The target is the protein component of ribonuclease P from Bacteroidota, part of the enzyme that trims the 5′ ends of precursor tRNAs.

Target sequence: MIRRYTFSKEERLTSATTITRLFESGHSLVAYPLKVVWMASPGEHPFPAQVAFAVSRRIFRRAVDRNLLKRRMREAWRLHKPSFYEACGENKVTLMVIYIAREPLPMIQIEKAMVSAINRISARKIP

The binder is a nanobody, numbered sequentially along its chain.

Starting sequence: EVQLVESGGGVVQPGGSLRLSCVASRITVSTRMMAWYRQTPGNQRDWLATILVSGGTRYADSVKGRFTVSRDNAKNTVYLQMNSLRPEDTALYYCRDLRDDYWGQGTLVTVSS

Predicted complex (target, then binder):
């Protein structure tokens, strides 16, 4: 059975100002091959979180490789975001998920890391 | 097929109250994030309120303290209790399943003297 969990435009982090503040003041952790930077970002929004995905152009020079890794990260997030949303509750969180490995890793490893990151961020009692 | 059917709209005087209902079929509201939106002519749909699977709630600033989202799992229904209604609350009100992006057809609320 294929489970359908949408990932709408409303769930994407696109604000350049917010991304800048995230890197200036956000919290971070590493769940290899992922690094996650996040902060509370209160505001009117239907969803408790907005997320963006990044892959280094320095490490992955070909766009096809970067797009593959972004797709894997988005899919891992899409499948596991419901538990993160419940942990957020009335709070709103902005996240950047960054791929930090030097090679393209399979979906299984990326998904395991995403689950680990979500659980560890949720345990810190999102502000 | 999944259906979300809103009801409870109507004409009400300023300061009045209405309760909107959203009855779902082919999905279970207790397992989904559900939301209410409204739309005025010529504008995009505005988010009003979300109810989480846990029962936690979130509100837009324009309706905090006046509107309450809730659900009845036995009836598979989500509610929007609207109090202290104002003329600017006049709109078509929609229910949305945030998990799979299903929308209802809307119910019209008119607030006028």
């Amino acid at each position: 059975m294929i489970r359908r969990y949408t990932f709408s435009k409303e769930e994407r982090l696109t604000s350049a100002t917010t991304i800048t503040r995230l890197f200036e003041s956000g919290h971070s952790l590493v769940a290899y091959p992922l690094k996650v930077v996040w902060m509370a970002s209160p505001g009117e929004h239907p969803f408790p979180a907005q997320v963006a995905f990044a892959v280094s152009r320095r490490i992955f020079r070909r766009a096809v490789d970067r797009n593959l890794l972004k797709r894997r990260m988005r899919e891992a997030w899409r499948l596991h975001k419901p538990s993160f949303y419940e942990a957020c509750g009335e709070n709103k969180v902005t996240l950047m998920v960054i791929y930090i490995a030097r090679e393209p890793l399979p979906m299984i490893q990326i998904e395991k890391a995403m689950v680990s990151a979500i659980n560890r961020i949720s345990a810190r009692k999102i502000p | 097929e999944v259906q979300l059917v809103e009801s409870g709209g109507g004409v009400v005087q300023p300061g009045g109250s209405l309760r909107l209902s959203c009855v779902a079929s082919r999905i279970t509201v207790s397992t989904r994030m559900m939301a209410w939106y409204r739309q005025t002519p010529g504008n995009q749909r505005d988010w009003l309120a979300t109810i989480l699977v846990s029962g936690g709630t979130r509100y837009a600033d324009s309706v905090k303290g006046r509107f309450t989202v809730s659900r009845d799992n036995a009836k598979n229904t989500v509610y929007l209790q609207m109090n202290s209604l104002r003329p600017e609350d006049t709109a078509l009100y929609y229910c949305r399943d945030l998990r799979d992006d299903y929308w209802g057809q809307g119910t019209l609320v008119t607030v006028s003297s």

The site on the target combines helical residues (Arg3, Arg4, Glu10, Glu11, Lys81, Tyr85, Glu86) with loops, including Glu44 to Pro48 and Gly89 to Lys92. All structures and binding outcomes here are computed predictions, not measurements. Each design is made from, and compared with, the best so far, called the parent. Mutated residues belong to the binder, and their contact partners to the target.

The first design mutates Leu98 to Tyr and Asp101 to Glu in CDR3. Leu98 rests against Phe47, while Asp101 only grazes Thr6. The pair is predicted to destabilize the complex severely. No reliable pose emerges, so the larger side chains may fit poorly, but neither can be singled out.

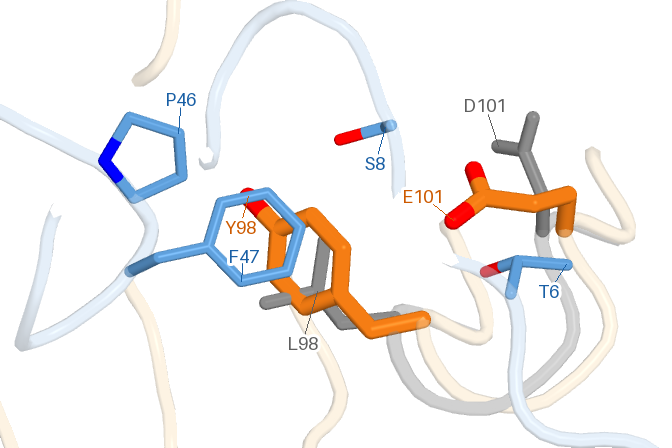
Leu98 to Tyr and Asp101 to Glu, overlaid on the parent's pose near Thr6 and Phe47, with old side chains gray, new ones orange and target residues blue. Throughout, dashed lines are the polar contacts of just the one model drawn; the text follows the consensus of the predictions, so the two can differ.

The next design mutates Arg58 to Gly in CDR2. The arginine lies against Pro48 and hydrogen-bonds to the backbone of His45, Glu90 and Asn91. Predicted binding gets much worse. The model finds no convincing placement, plausibly because glycine has no side chain to bridge the two target loops.

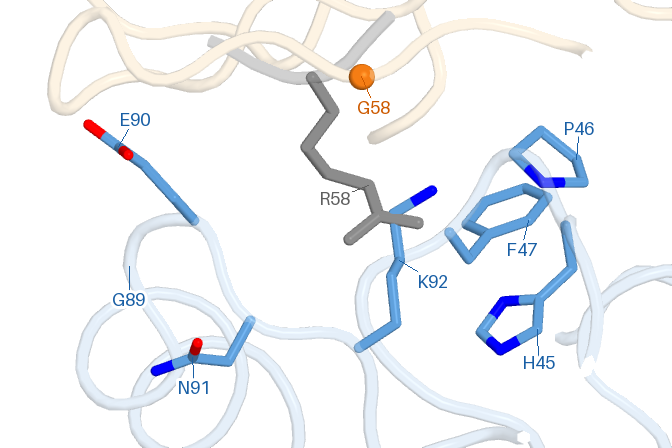
Arg58 to Gly beside His45, Glu90 and Asn91.

Met33 to Leu in CDR1 is paired with Leu52 to Thr in CDR2. Met33 contacts Phe47, Pro48 and Tyr85, and Leu52 meets Gly89. The result is weaker predicted binding. Leu33 loses Phe47, Thr52 only brushes Glu86 and Gly89, and the binder's Arg58 loses its bond to Glu90. Looser packing at either mutated position could be responsible.

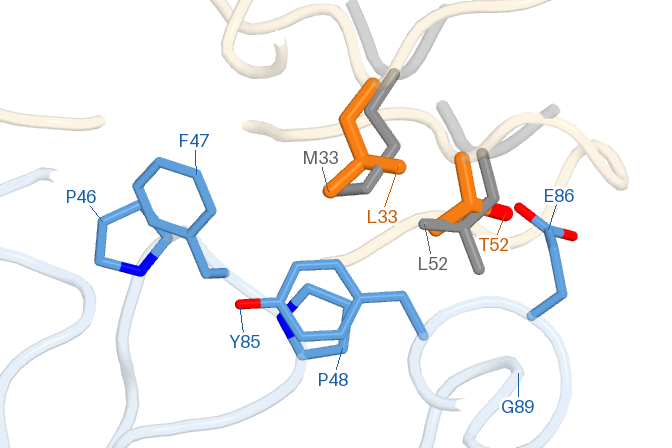
Met33 to Leu and Leu52 to Thr near Phe47, Pro48, Tyr85 and Gly89.

Another design mutates Val53 to Tyr in CDR2, where valine offers only a backbone hydrogen bond to Glu86. This improves predicted affinity, and the design becomes the parent. Tyr53 keeps the bond and lies against Pro82, Tyr85 and Glu86. Covering this helix surface apparently outweighs a loosening of the binder's Arg99 from Tyr5 and Thr6.

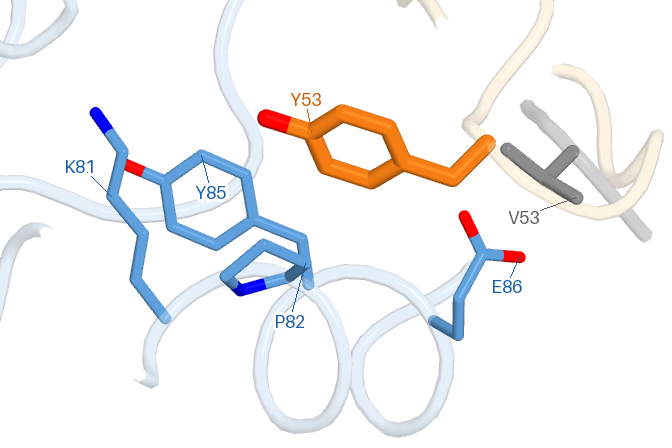
Val53 to Tyr beside Pro82, Tyr85 and Glu86.

Arg58 to Ile is then combined with Arg99 to Tyr in CDR3. Arg58 bonds to the backbone of both target loops, whereas Arg99 scarcely reaches Tyr5 and Thr6. Predicted affinity improves, and both mutations are carried forward. Ile58 trades hydrogen bonds for packing against Phe47, Pro48, Glu90 and Lys92. Tyr99 nestles among Arg3, Thr6, Ser8, Glu11 and Phe47, hydrogen-bonding to Glu11 and Lys81, as suits a ring tipped with a hydroxyl. This design alone cannot apportion the gain. The binder's Tyr53 also shifts onto Arg4.

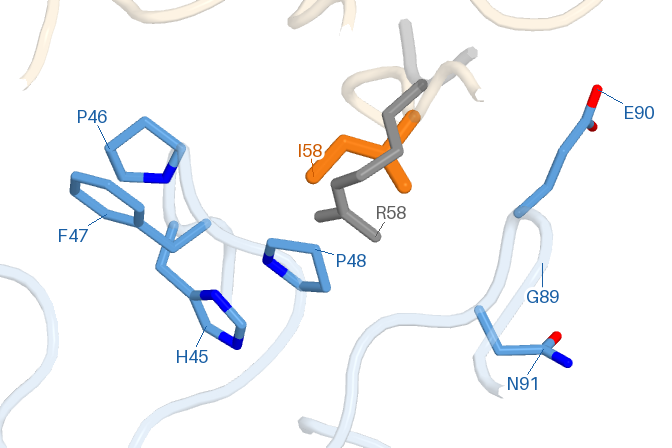
Arg58 to Ile beside Phe47, Pro48 and Glu90.

On this parent, Tyr53 to Arg accompanies Ser54 to Trp in CDR2. Tyr53 leans on Arg4, and Ser54 grazes Glu86. The mutations destabilize the modeled complex. Trp54 reaches Tyr85 and Glu86, but Arg53 finds no lasting partner and the binder's Tyr99 loses Arg3. A positive charge may be unwelcome near the target's arginines, although the tryptophan could also contribute.

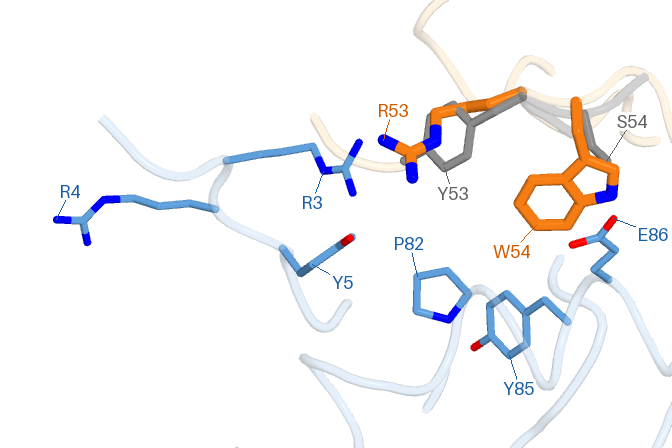
Tyr53 to Arg and Ser54 to Trp near Arg4, Tyr85 and Glu86.

The following design mutates Met33, now touching only Phe47, to Tyr. Predicted binding stays about where it was, and the parent is retained. Tyr33 keeps Phe47 and adds Tyr85, but the binder's Tyr99 and Asp100 stop packing against Arg3, so gain and loss may cancel.

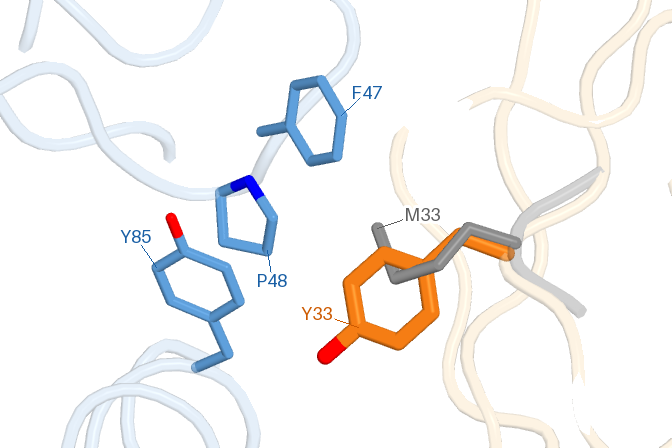
Met33 to Tyr beside Phe47, Pro48 and Tyr85.

Thr57 to Tyr alters a CDR2 residue that only skims Gly89 and Glu90. It produces much weaker predicted binding. The tyrosine skims the same residues, so the contacts do not explain the loss.

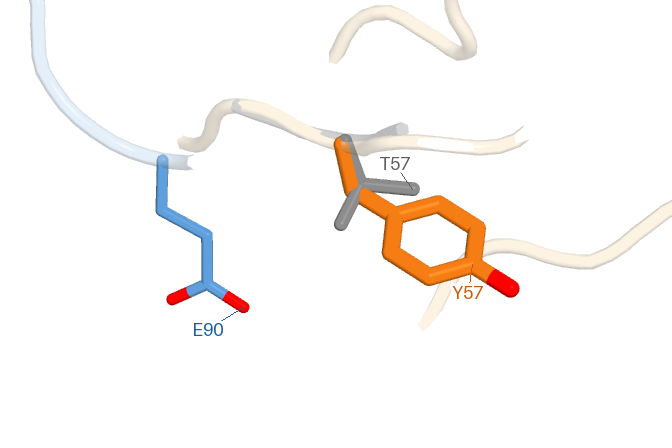
Thr57 to Tyr near Glu90.

Tyr53 to Phe is next joined with Tyr99 to Asp, replacing the residues that meet Arg4 and the pocket around Glu11, respectively. The pair greatly weakens predicted affinity. Phe53 still packs, now against Arg3 and Pro82, but Asp99 makes only a hydrogen bond to Thr6, and the binder's Asp100 switches its salt bridge from Arg3 to Arg4. A short carboxylate probably suits the acidic Glu11 poorly, though Phe53 is not tested separately.

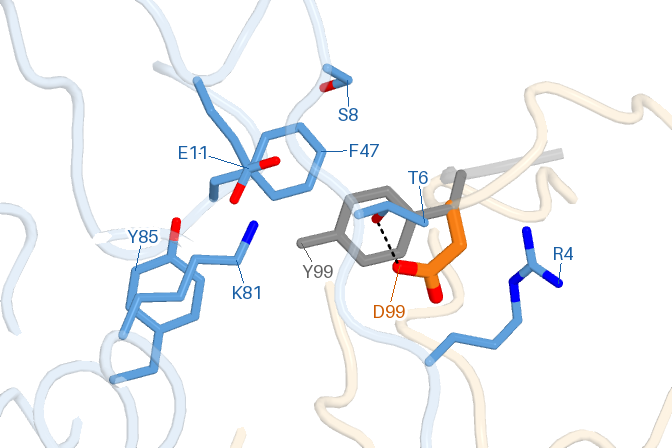
Tyr99 to Asp near Thr6, Glu11, Phe47 and Lys81.

Tyr99 to Arg restores the starting residue in place of the ring that bonds to Glu11 and Lys81. Predicted affinity is sharply reduced. Arg99 only lies against Arg3 and bonds to its backbone, leaving the pocket vacant. Since Ile58 is still present, this isolates Tyr99 as important to the parent.

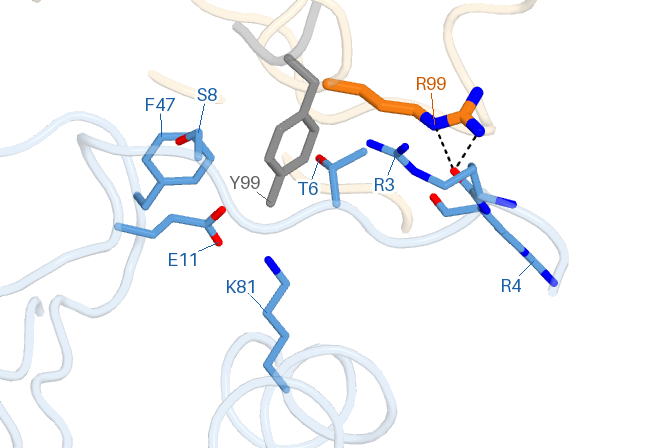
Tyr99 to Arg near Arg3, Glu11 and Lys81.

Tyr99 to Lys puts a flexible amine in place of the same pocket-filling ring. It strongly destabilizes the modeled complex. Lys99 touches only Arg4 and forms no salt bridge with Glu11, suggesting that opposite charge cannot replace the ring's fit.

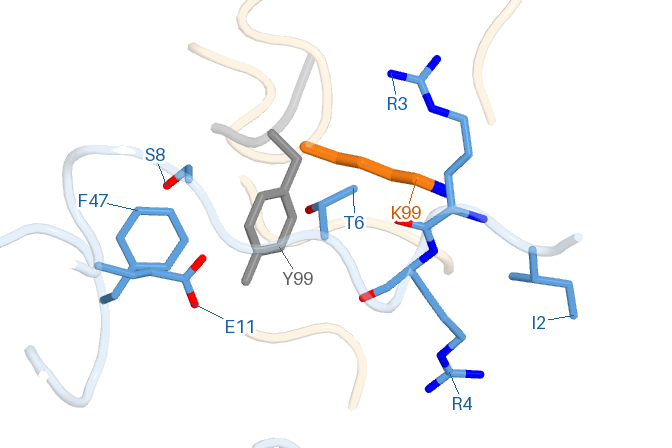
Tyr99 to Lys near Arg4, Glu11 and Phe47.

A further design couples Thr57 to His with Tyr99 to Lys, changing a marginal contact with Gly89 and Glu90 alongside the pocket residue. Predicted binding gets much worse. His57 remains marginal, Lys99 meets only Thr6, and the binder's Asp100 loses its salt bridge to Arg3. The lysine, unfavorable by itself, could account for the result.

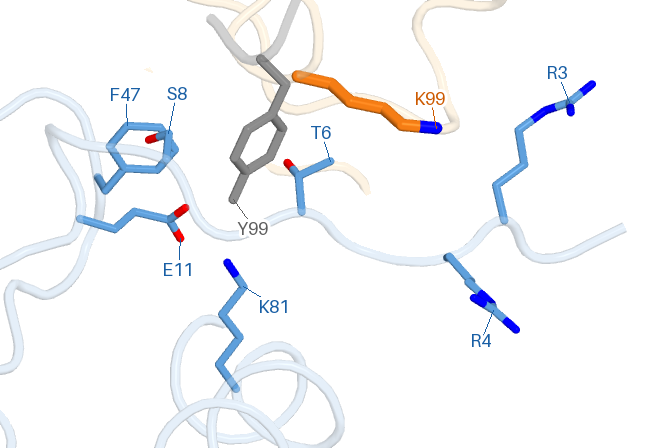
Tyr99 to Lys, in the design carrying His57, near Thr6, Glu11 and Lys81.

Tyr53 to Ser exchanges the ring lying against Arg4 for a small polar side chain. The outcome is far weaker predicted binding. Ser53 makes just a backbone hydrogen bond to Glu86, as valine did, and the binder's framework Trp47 loses Glu44 and Lys92. The ring may therefore help to seat the whole binder.

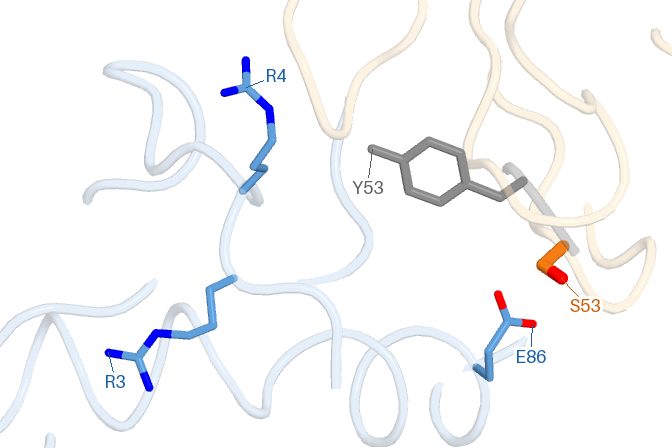
Tyr53 to Ser near Arg3, Arg4 and Glu86.

Tyr53 to Leu is combined with Thr57 to Ile, at positions that contact Arg4 and graze Gly89 and Glu90, respectively. Together they greatly weaken predicted affinity. Leu53 leaves Arg4 to pack and form a backbone bond at Glu86, while Ile57 hardly reaches Glu90. Both positions have proved sensitive alone, so either could be the cause.

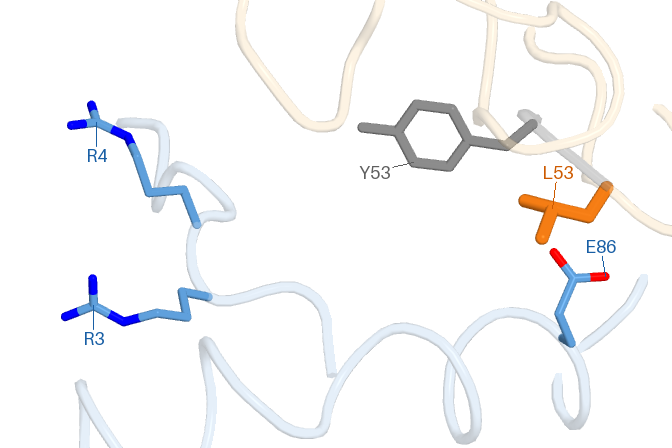
Tyr53 to Leu near Arg3, Arg4 and Glu86.

Leu98 to Tyr is paired with Tyr99 to Lys. Leu98 rests on Pro46 and Phe47, beside the pocket that Tyr99 fills. Predicted affinity is severely reduced. No dependable pose is found, as in the earlier design containing Tyr98, which hints that this position lacks room for a ring, although Lys99 is damaging on its own.

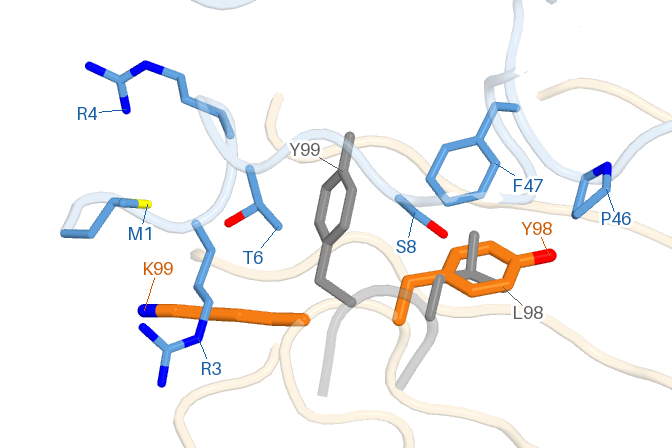
Leu98 to Tyr and Tyr99 to Lys, overlaid on the parent's pose near Thr6, Pro46 and Phe47.

Met33 to Tyr returns with Gly56 to Gln in CDR2. Met33 touches Phe47, and Gly56 has no persistent partner. The pair stabilizes the modeled complex and is kept. Tyr33 packs against Arg4, Phe47 and Tyr85, while Gln56 rests on Gly89 and hydrogen-bonds to the backbone of Tyr85 and Gly89; the binder's Ile58 loses Lys92. Because Tyr33 alone made little difference, the gain probably comes from the glutamine's amide reaching exposed backbone, alone or in concert with the ring.

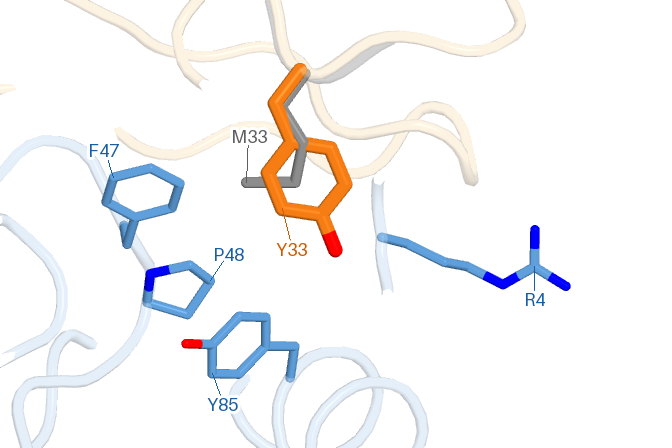
Met33 to Tyr, in the design carrying Gln56, beside Arg4, Phe47 and Tyr85.

This design is the best overall, with a confidently modeled interface and far better predicted binding than the start. It carries Met33 to Tyr, Val53 to Tyr, Gly56 to Gln, Arg58 to Ile and Arg99 to Tyr.

Final sequence: EVQLVESGGGVVQPGGSLRLSCVASRITVSTRYMAWYRQTPGNQRDWLATILYSGQTIYADSVKGRFTVSRDNAKNTVYLQMNSLRPEDTALYYCRDLYDDYWGQGTLVTVSS

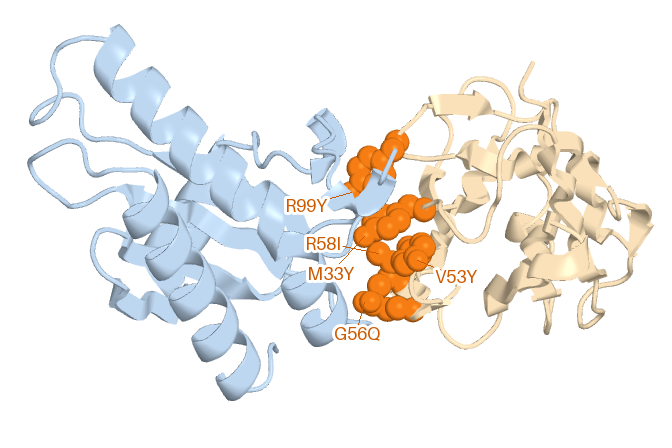
The final complex, with the target pale blue, the binder pale orange and side chains that differ from the start as orange spheres.

For this target, the predictions favor tyrosine at binder position 99, where a ring can pack and hydrogen-bond to Glu11 and Lys81, and at 53, against Arg4. The target's Pro46 to Pro48 stretch is covered by the binder's Leu52, Ile58, Leu98 and framework Trp47. Tyr33 and Gln56 are favored as a pair, supplying aromatic packing and an amide for backbone hydrogen bonds. Salt bridges from the binder's Lys64, Arg96 and Asp100 to Glu90, Glu10 and Arg3 complete the modeled interface, though none is tested directly. The predictions disfavor charged residues at 99, serine at 53, glycine at 58 and tyrosine at 57 and, less certainly, enlarging Leu98 or placing arginine at 53.